Substitutions in a minibinder against a DUF1311 protein

The target is a DUF1311 domain-containing protein from Paracoccaceae.

Target sequence: MKVLAGSACAALVLGTMPVTAQEMRFDPTPLETCLASLEDPAASSDCIGRAAYGCMEQPMGETTPGMAFCLEGEFDQWDVKLNKAYQTLRSEYLEQDANRLQGAPALADALRDMQRGWIGFRDARCGFETAQWHGGTGSSPAFLGCMMQMTAEQTVYLWSVFHAGR

Starting binder sequence: MTKKEKMKEKIEKLVERFKKSFENDEPLSEEDLEEYRKIILKGSPELILYLFKELKKRLPFKQLFRVKKSLL

Here is the predicted structure of the unmutated complex.
Amino acid sequence: MKVLAGSACAALVLGTMPVTAQEMRFDPTPLETCLASLEDPAASSDCIGRAAYGCMEQPMGETTPGMAFCLEGEFDQWDVKLNKAYQTLRSEYLEQDANRLQGAPALADALRDMQRGWIGFRDARCGFETAQWHGGTGSSPAFLGCMMQMTAEQTVYLWSVFHAGR
Amino acid sequence: MTKKEKMKEKIEKLVERFKKSFENDEPLSEEDLEEYRKIILKGSPELILYLFKELKKRLPFKQLFRVKKSLL
Repeated sequence: MKVLAGSACAALVLGTMPVTAQEMRFDPTPLETCLASLEDPAASSDCIGRAAYGCMEQPMGETTPGMAFCLEGEFDQWDVKLNKAYQTLRSEYLEQDANRLQGAPALADALRDMQRGWIGFRDARCGFETAQWHGGTGSSPAFLGCMMQMTAEQTVYLWSVFHAGR
Repeated sequence: MTKKEKMKEKIEKLVERFKKSFENDEPLSEEDLEEYRKIILKGSPELILYLFKELKKRLPFKQLFRVKKSLL
């Protein structure tokens, strides 16, 4: 972090120092280590939150902007994993669909339809959880925590679907 | 140039082509979508995060949503 310790001190005095220059860093390693340590991939949901909550141990981590930063970091980490899981499964299903019975629904189409519906549901549910804060200081962490959790759960689900077909 | 630096440059050019498609009110080309999918499938987490960061930097939210929808 280019302005780590020194900028944190200056930001308390000047008001021109951005909070980000004081600067929390997001470390993906606690999640990756947790996932890599599992003997049974079915336990992957036990690792959700490990990077975000480790991130929150930093000095500003339990402030509203600090919590939001940390939750967004792990949400982004899971979003990368979700997108890879989806494209992997889509690629497998396109190959299988080449031999499907005439008139049978394509697996890749069913996957796409499910994922589109799931995205809409996640966004609506997390919007609903955010709205329960009535614009208060917990709104941003509530949204990002919900987004992180639901995205991680869908990722674990797609991994389980992929492994079940092997 | 390193392999990683070449891939980041390819990502930057891909995102610029997405931006130009939206500016021209054109659908994203299948060639560009397939390049995106290859980055997701074969890229390191660092490169995939770089792709997402470049998308967020260059595209407004509704265009980001259209990219995601096109990839499904």

All structures and effects on binding described here are computed by a model, not measured.

Step 1. L41K is predicted to weaken affinity for the target relative to the starting design. In the binder's second helix, L41 rests against target residues Q87 and T88. The lysine variant has no reliable modelled placement, so its contacts are unknown, but a charge is plausibly unwelcome where leucine lies close against the target.

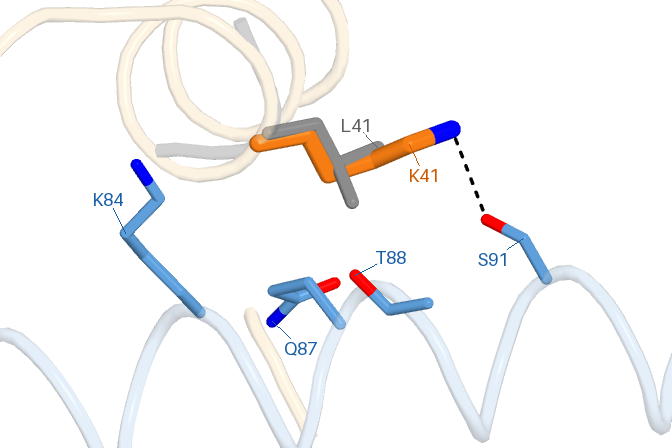
L41K near target K84, Q87, T88 and S91, with the old side chain in gray, the new one in orange and target residues in blue. These views use one predicted model apiece and draw its polar contacts as dashes; the text goes by what most predictions agree on, which may be fewer bonds.

Step 2. The R37L variant's affinity is estimated to be lower than that of the starting design, still the best so far. Binder R37, also in helix 2, lies against target Q87 and R90. Leucine removes the like-charge pairing with R90, yet the model cannot place the variant with confidence. Arginine's reach or polar tip may be worth more than the repulsion costs.

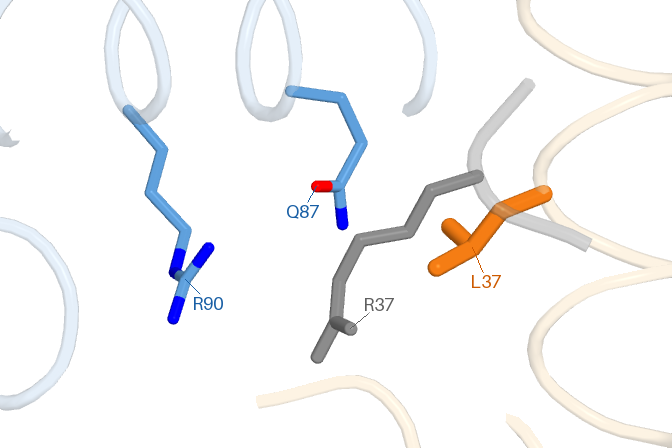
R37L, shown with target Q87 and R90.

Step 3. The F52L variant is dropped, as it is expected to bind the target worse. From binder helix 3, F52 spreads over target D79, V80 and N83. With leucine, the binding geometry is uncertain. Both side chains are hydrophobic, which suggests that the size or flat face of the ring matters.

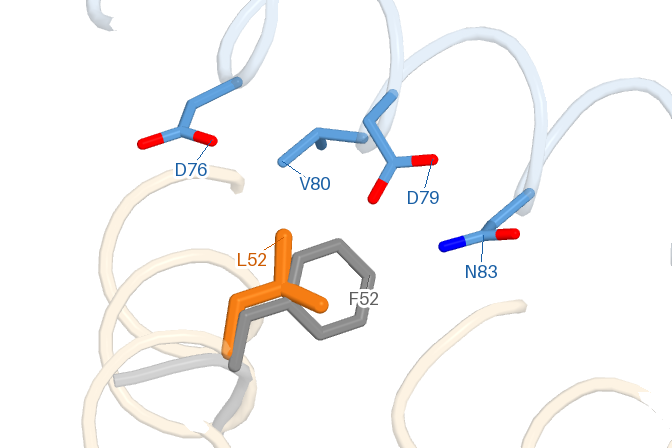
F52L beside target D76, D79, V80 and N83.

Step 4. For L41N, predicted affinity versus the best design so far is lower. Asparagine replaces the leucine that meets target Q87 and T88, and no dependable arrangement of the complex emerges. An amide could in principle hydrogen bond to these polar residues, but nonpolar contact with their carbon atoms seems more useful.

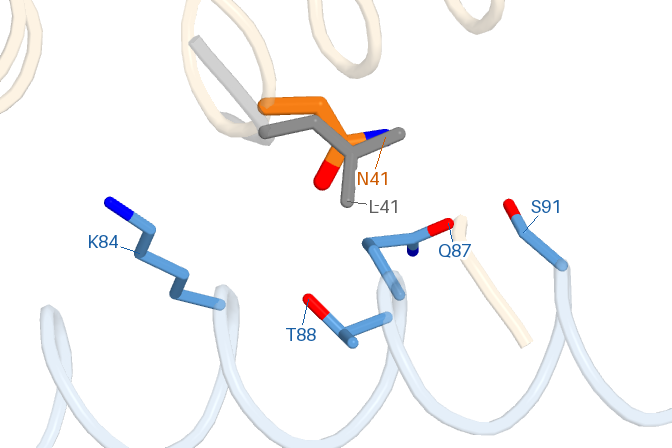
L41N with target K84, Q87, T88 and S91.

Step 5. F65W is predicted to improve affinity for the target and is carried forward. F65, in binder helix 4, has no consistent contact with the target, whereas W65 reaches target I119. The larger indole ring probably helps cover this hydrophobic side chain. Over in helix 2, binder I40 and L41 each gain a backbone hydrogen bond to target K84, so some benefit may come from how the whole binder sits.

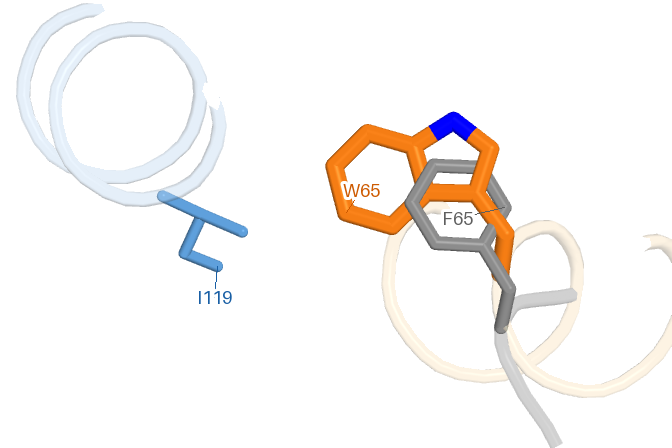
F65W next to target I119.

Step 6. The L72W variant's affinity is estimated to be lower than that of the best design so far, which now carries F65W. L72, the binder's last residue, nestles against target Y86, Q115 and R116 and makes a backbone hydrogen bond to Y86. Tryptophan touches Y86, Q115 and I119, and the hydrogen bond moves to R116. Backbone hydrogen bonds from binder I40 to target K84 and from binder L71 to target Q87 disappear, suggesting that fitting the bulky ring disturbs other parts of the interface.

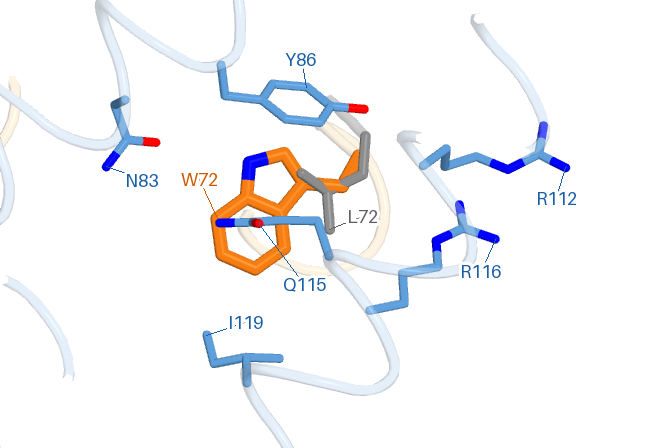
L72W among target N83, Y86, R112, Q115, R116 and I119.

Step 7. The L49K variant is dropped, with much worse modelled binding. L49 in binder helix 3 contacts target D76 and V80. Lysine might be expected to pair with D76, but the model gives no trustworthy structure to support that. A likely cost is putting a charge against the nonpolar V80.

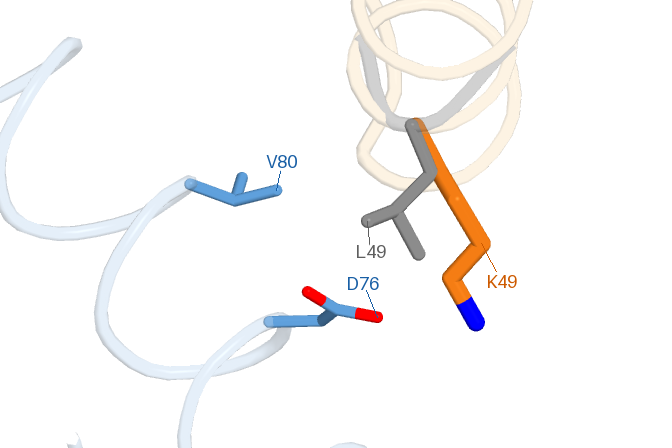
L49K overlaid on the earlier design's pose, with target D76 and V80.

Step 8. For L72I, computed affinity versus the best design so far is much lower. Isoleucine keeps leucine's contacts with target Y86, Q115 and R116 and adds R112, but lacks the backbone hydrogen bond to Y86. Branching next to the backbone may constrain the binder's tail, although the contacts alone hardly explain so large a loss.

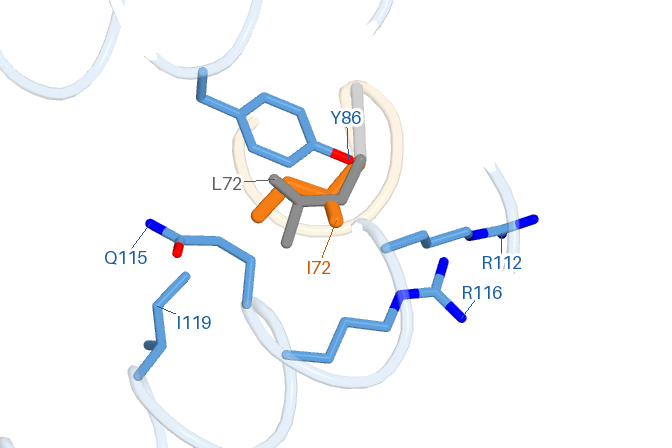
L72I with target Y86, R112, Q115, R116 and I119.

Step 9. I40Y is predicted to weaken affinity greatly. I40, in binder helix 2, fits against target N83, K84 and Q87 and has a backbone hydrogen bond to K84. Where the tyrosine variant sits is unclear. Its long, rigid ring may be too large for a position held so near the target helix.

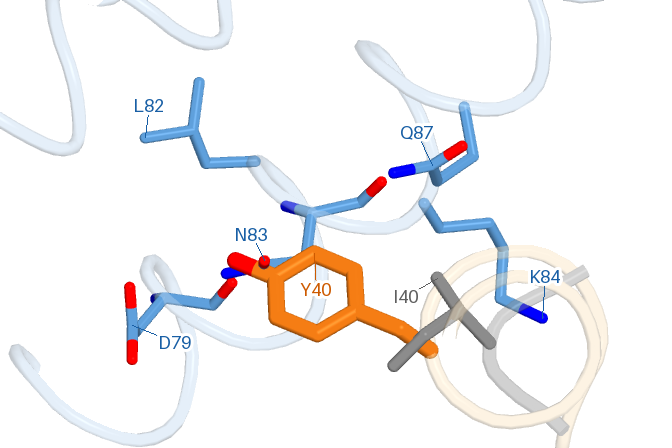
I40Y superimposed on the earlier design's pose, with target D79, L82, N83, K84 and Q87.

Step 10. The R37W variant's affinity is estimated to be far below that of the best design so far. Arginine's contacts with target Q87 and R90 give way to a poorly defined complex. Taken with R37L, this suggests that a flexible, polar side chain suits the site better than a hydrophobic one, whether aliphatic or aromatic.

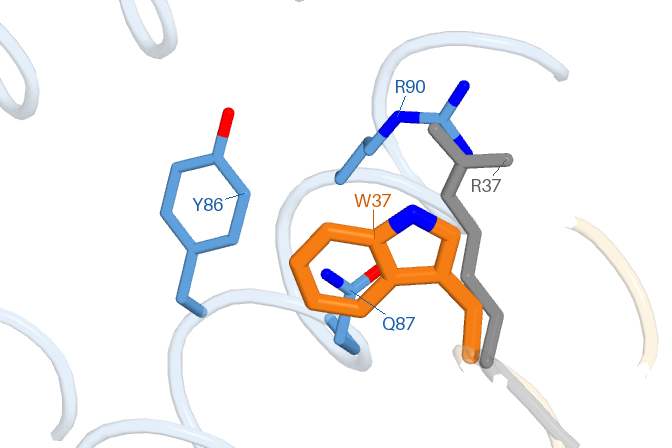
R37W laid onto the earlier design's pose, with target Y86, Q87 and R90.

Step 11. The K68G variant is set aside, as it is expected to bind far worse. K68 in binder helix 4 leans on target I119, near the positive charge of target R122. Glycine removes both the side chain and its charge, and the model settles on no clear binding mode. Lost packing could be responsible, as could glycine's tendency to loosen a helix.

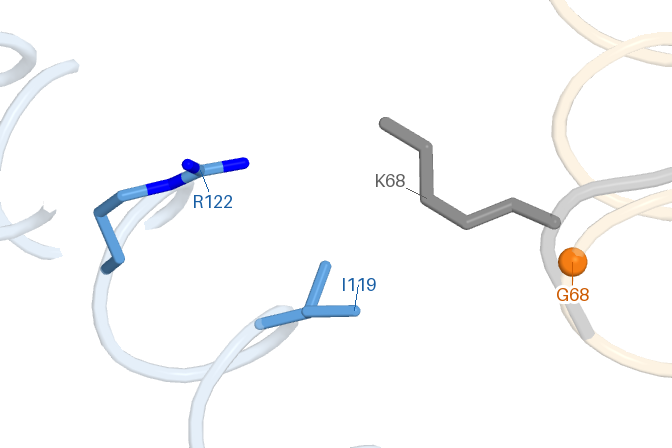
K68G overlaid on the earlier design's pose, with target I119 and R122.

Step 12. For L41Q, predicted affinity is much lower than for the best design so far. In that design, L41 contacts target Q87 and T88 and makes a backbone hydrogen bond to K84. The glutamine variant cannot be positioned reliably. Lysine, asparagine and glutamine differ in length and charge but are all polar, which points to a need for hydrophobic character here.

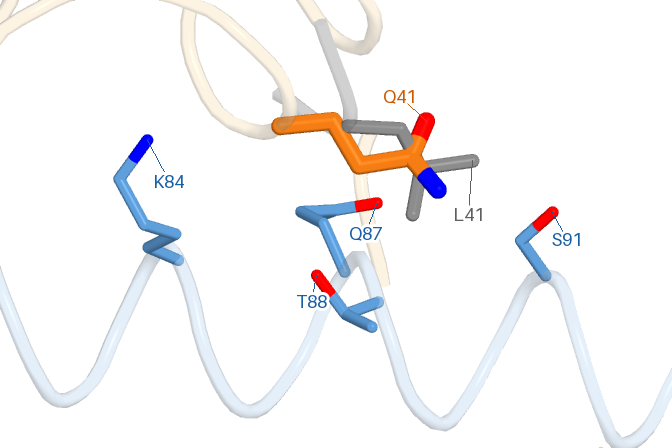
L41Q near target K84, Q87, T88 and S91.

Step 13. L72F sharply weakens modelled affinity for the target. Leucine's fit against target Y86, Q115 and R116, with its backbone hydrogen bond to Y86, is replaced by a placement too uncertain to interpret. Phenylalanine is hydrophobic, as are tryptophan and isoleucine, so the preference for leucine probably reflects shape.

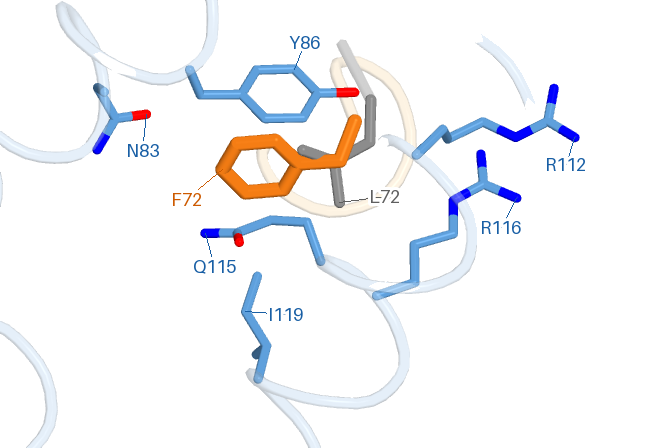
L72F among target N83, Y86, R112, Q115, R116 and I119.

Step 14. The P45E variant's affinity is estimated to be much higher than that of the best design so far, and the substitution is carried forward with F65W. P45, early in binder helix 3, only grazes target V80. Glutamate lies against target V80 and K81 and forms a salt bridge with K81. It also comes near the negative charge of target E32, but the added packing and charge pairing appear to outweigh any repulsion.

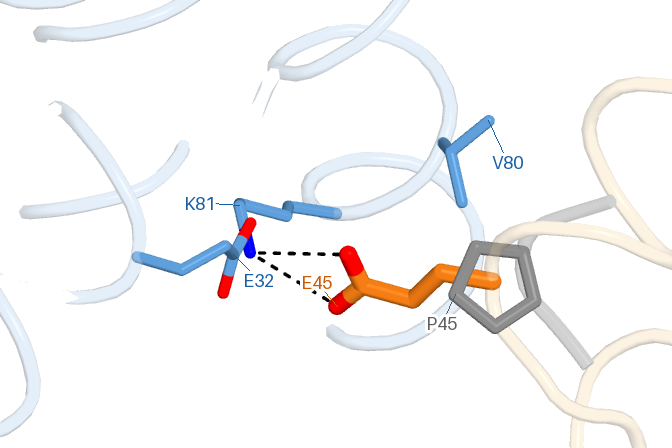
P45E with target E32, V80 and K81.

Step 15. The L72W variant, now built on F65W+P45E, is dropped because it is predicted to bind far worse. Tryptophan retains leucine's contacts with target Y86, Q115 and R116 and adds I119. Both W72 and binder K69 gain backbone hydrogen bonds to R116. However, binder K68 leaves target I119 and R122, and binder R37 loses a hydrogen bond that it makes to target Q87 in the best design so far. As in step 6, local gains seem to come at the expense of contacts elsewhere.

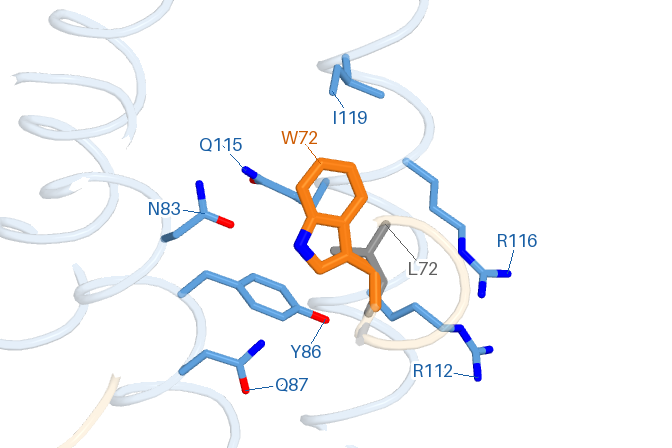
L72W with target N83, Y86, Q87, R112, Q115, R116 and I119.

Step 16. For F52V, computed affinity versus the best design so far is lower. Where phenylalanine spans target D79, V80 and N83, valine makes no lasting contact, and the hydrogen bond from binder R37 to target Q87 is also lost. Together with F52L, this suggests that smaller aliphatic side chains cannot fill the space the ring occupies.

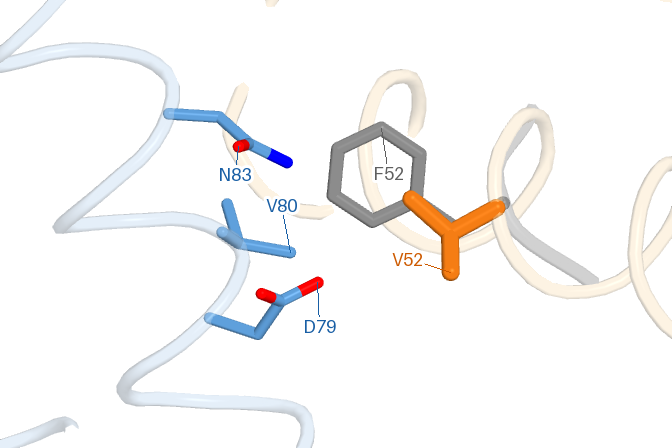
F52V beside target D79, V80 and N83.

Step 17. R66E is predicted to improve affinity for the target and joins F65W+P45E. Neither arginine nor glutamate at this position in binder helix 4 touches the target consistently, so the contacts do not explain the gain. Reversing the charge might ease repulsion within this lysine-rich part of the binder, or between it and the target's basic residues.

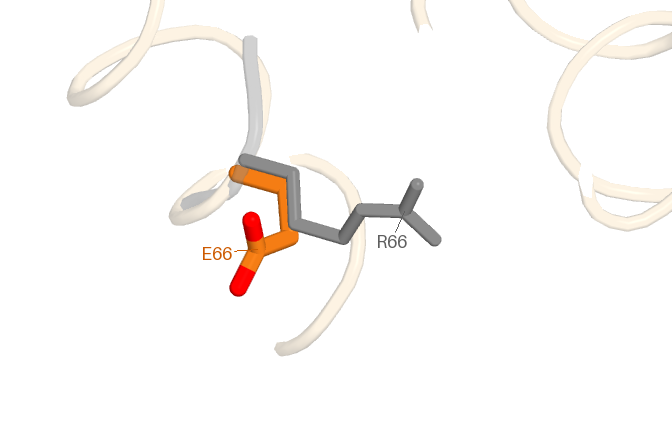
R66E, with no target residue near enough to be drawn.

Step 18. The K68Y variant's affinity is estimated to be lower than that of the best design so far. Lysine touches target I119 close to R122, while tyrosine fails to hold any contact with the target. Neither glycine nor tyrosine turns removal of the like charge into a gain, perhaps because lysine's flexible carbon chain is well suited to reaching I119.

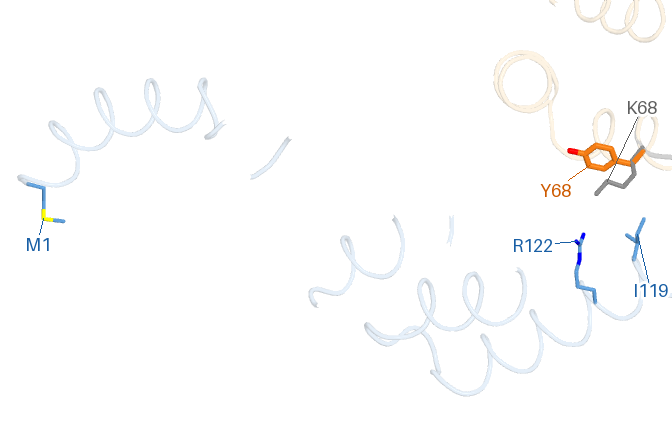
K68Y with target M1, I119 and R122.

Step 19. The I40T variant is dropped, with far worse predicted binding. Threonine still meets target N83, K84 and Q87, but the backbone hydrogen bond to K84 is gone. Binder L49 loses contact with target D76, and binder K68 with target I119. New salt bridges, from binder K56 to target E72 and from binder K68 to target D79, apparently do not compensate. With tyrosine also disfavored, position 40 seems to need a nonpolar side chain of about isoleucine's size.

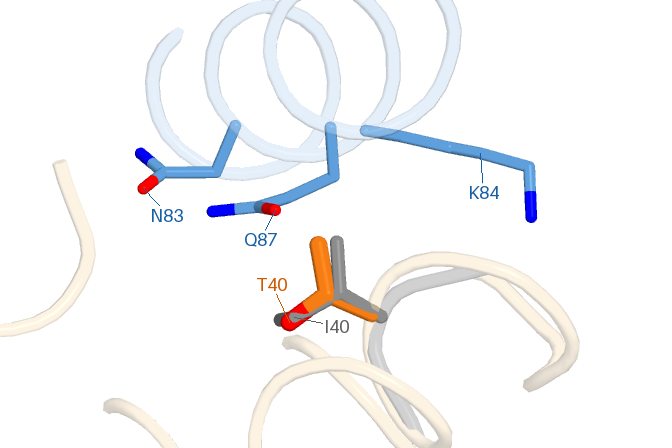
I40T beside target N83, K84 and Q87.

The best design overall is P45E+F65W+R66E, which has a confidently modelled interface and is predicted to bind much better than the starting design.

Final binder sequence: MTKKEKMKEKIEKLVERFKKSFENDEPLSEEDLEEYRKIILKGSEELILYLFKELKKRLPFKQLWEVKKSLL

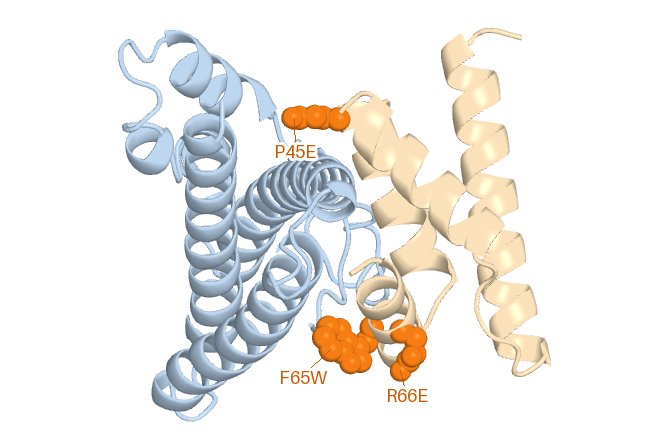
The whole final complex, with the target in pale blue, the binder in pale orange and the side chains of P45E+F65W+R66E as orange spheres.

The predictions favor a binder that lays hydrophobic side chains along the largely polar helical surface from target D76 to R90. Binder helix 2 supplies I40 against target N83, K84 and Q87, and L41 against Q87 and T88, while binder I40, L41 and G43 make backbone hydrogen bonds to K84. From helix 3, I48, L49 and the aromatic F52 gather around target V80. Complementary charges flank this patch, with binder E45 paired to target K81 and binder K56 to target D76. The roles of G43, I48 and K56 rest on modelled contacts alone, since none is varied.

On the target stretch from R112 to R122, the predictions favor a large aromatic at binder position 65 and lysine at 68, both reaching target I119. They prefer leucine at binder position 72, against target Y86, R112, Q115 and R116, and glutamate over arginine at binder position 66, outside the direct contacts.

The binder changes they disfavor are polar or charged residues at 41, lysine at 49, smaller aliphatic residues at 52, a bulkier or more polar residue at 40, and aromatics or isoleucine at 72. They also favor keeping binder R37 and K68 despite the target arginines nearby, since every replacement tried at those positions lowers predicted affinity.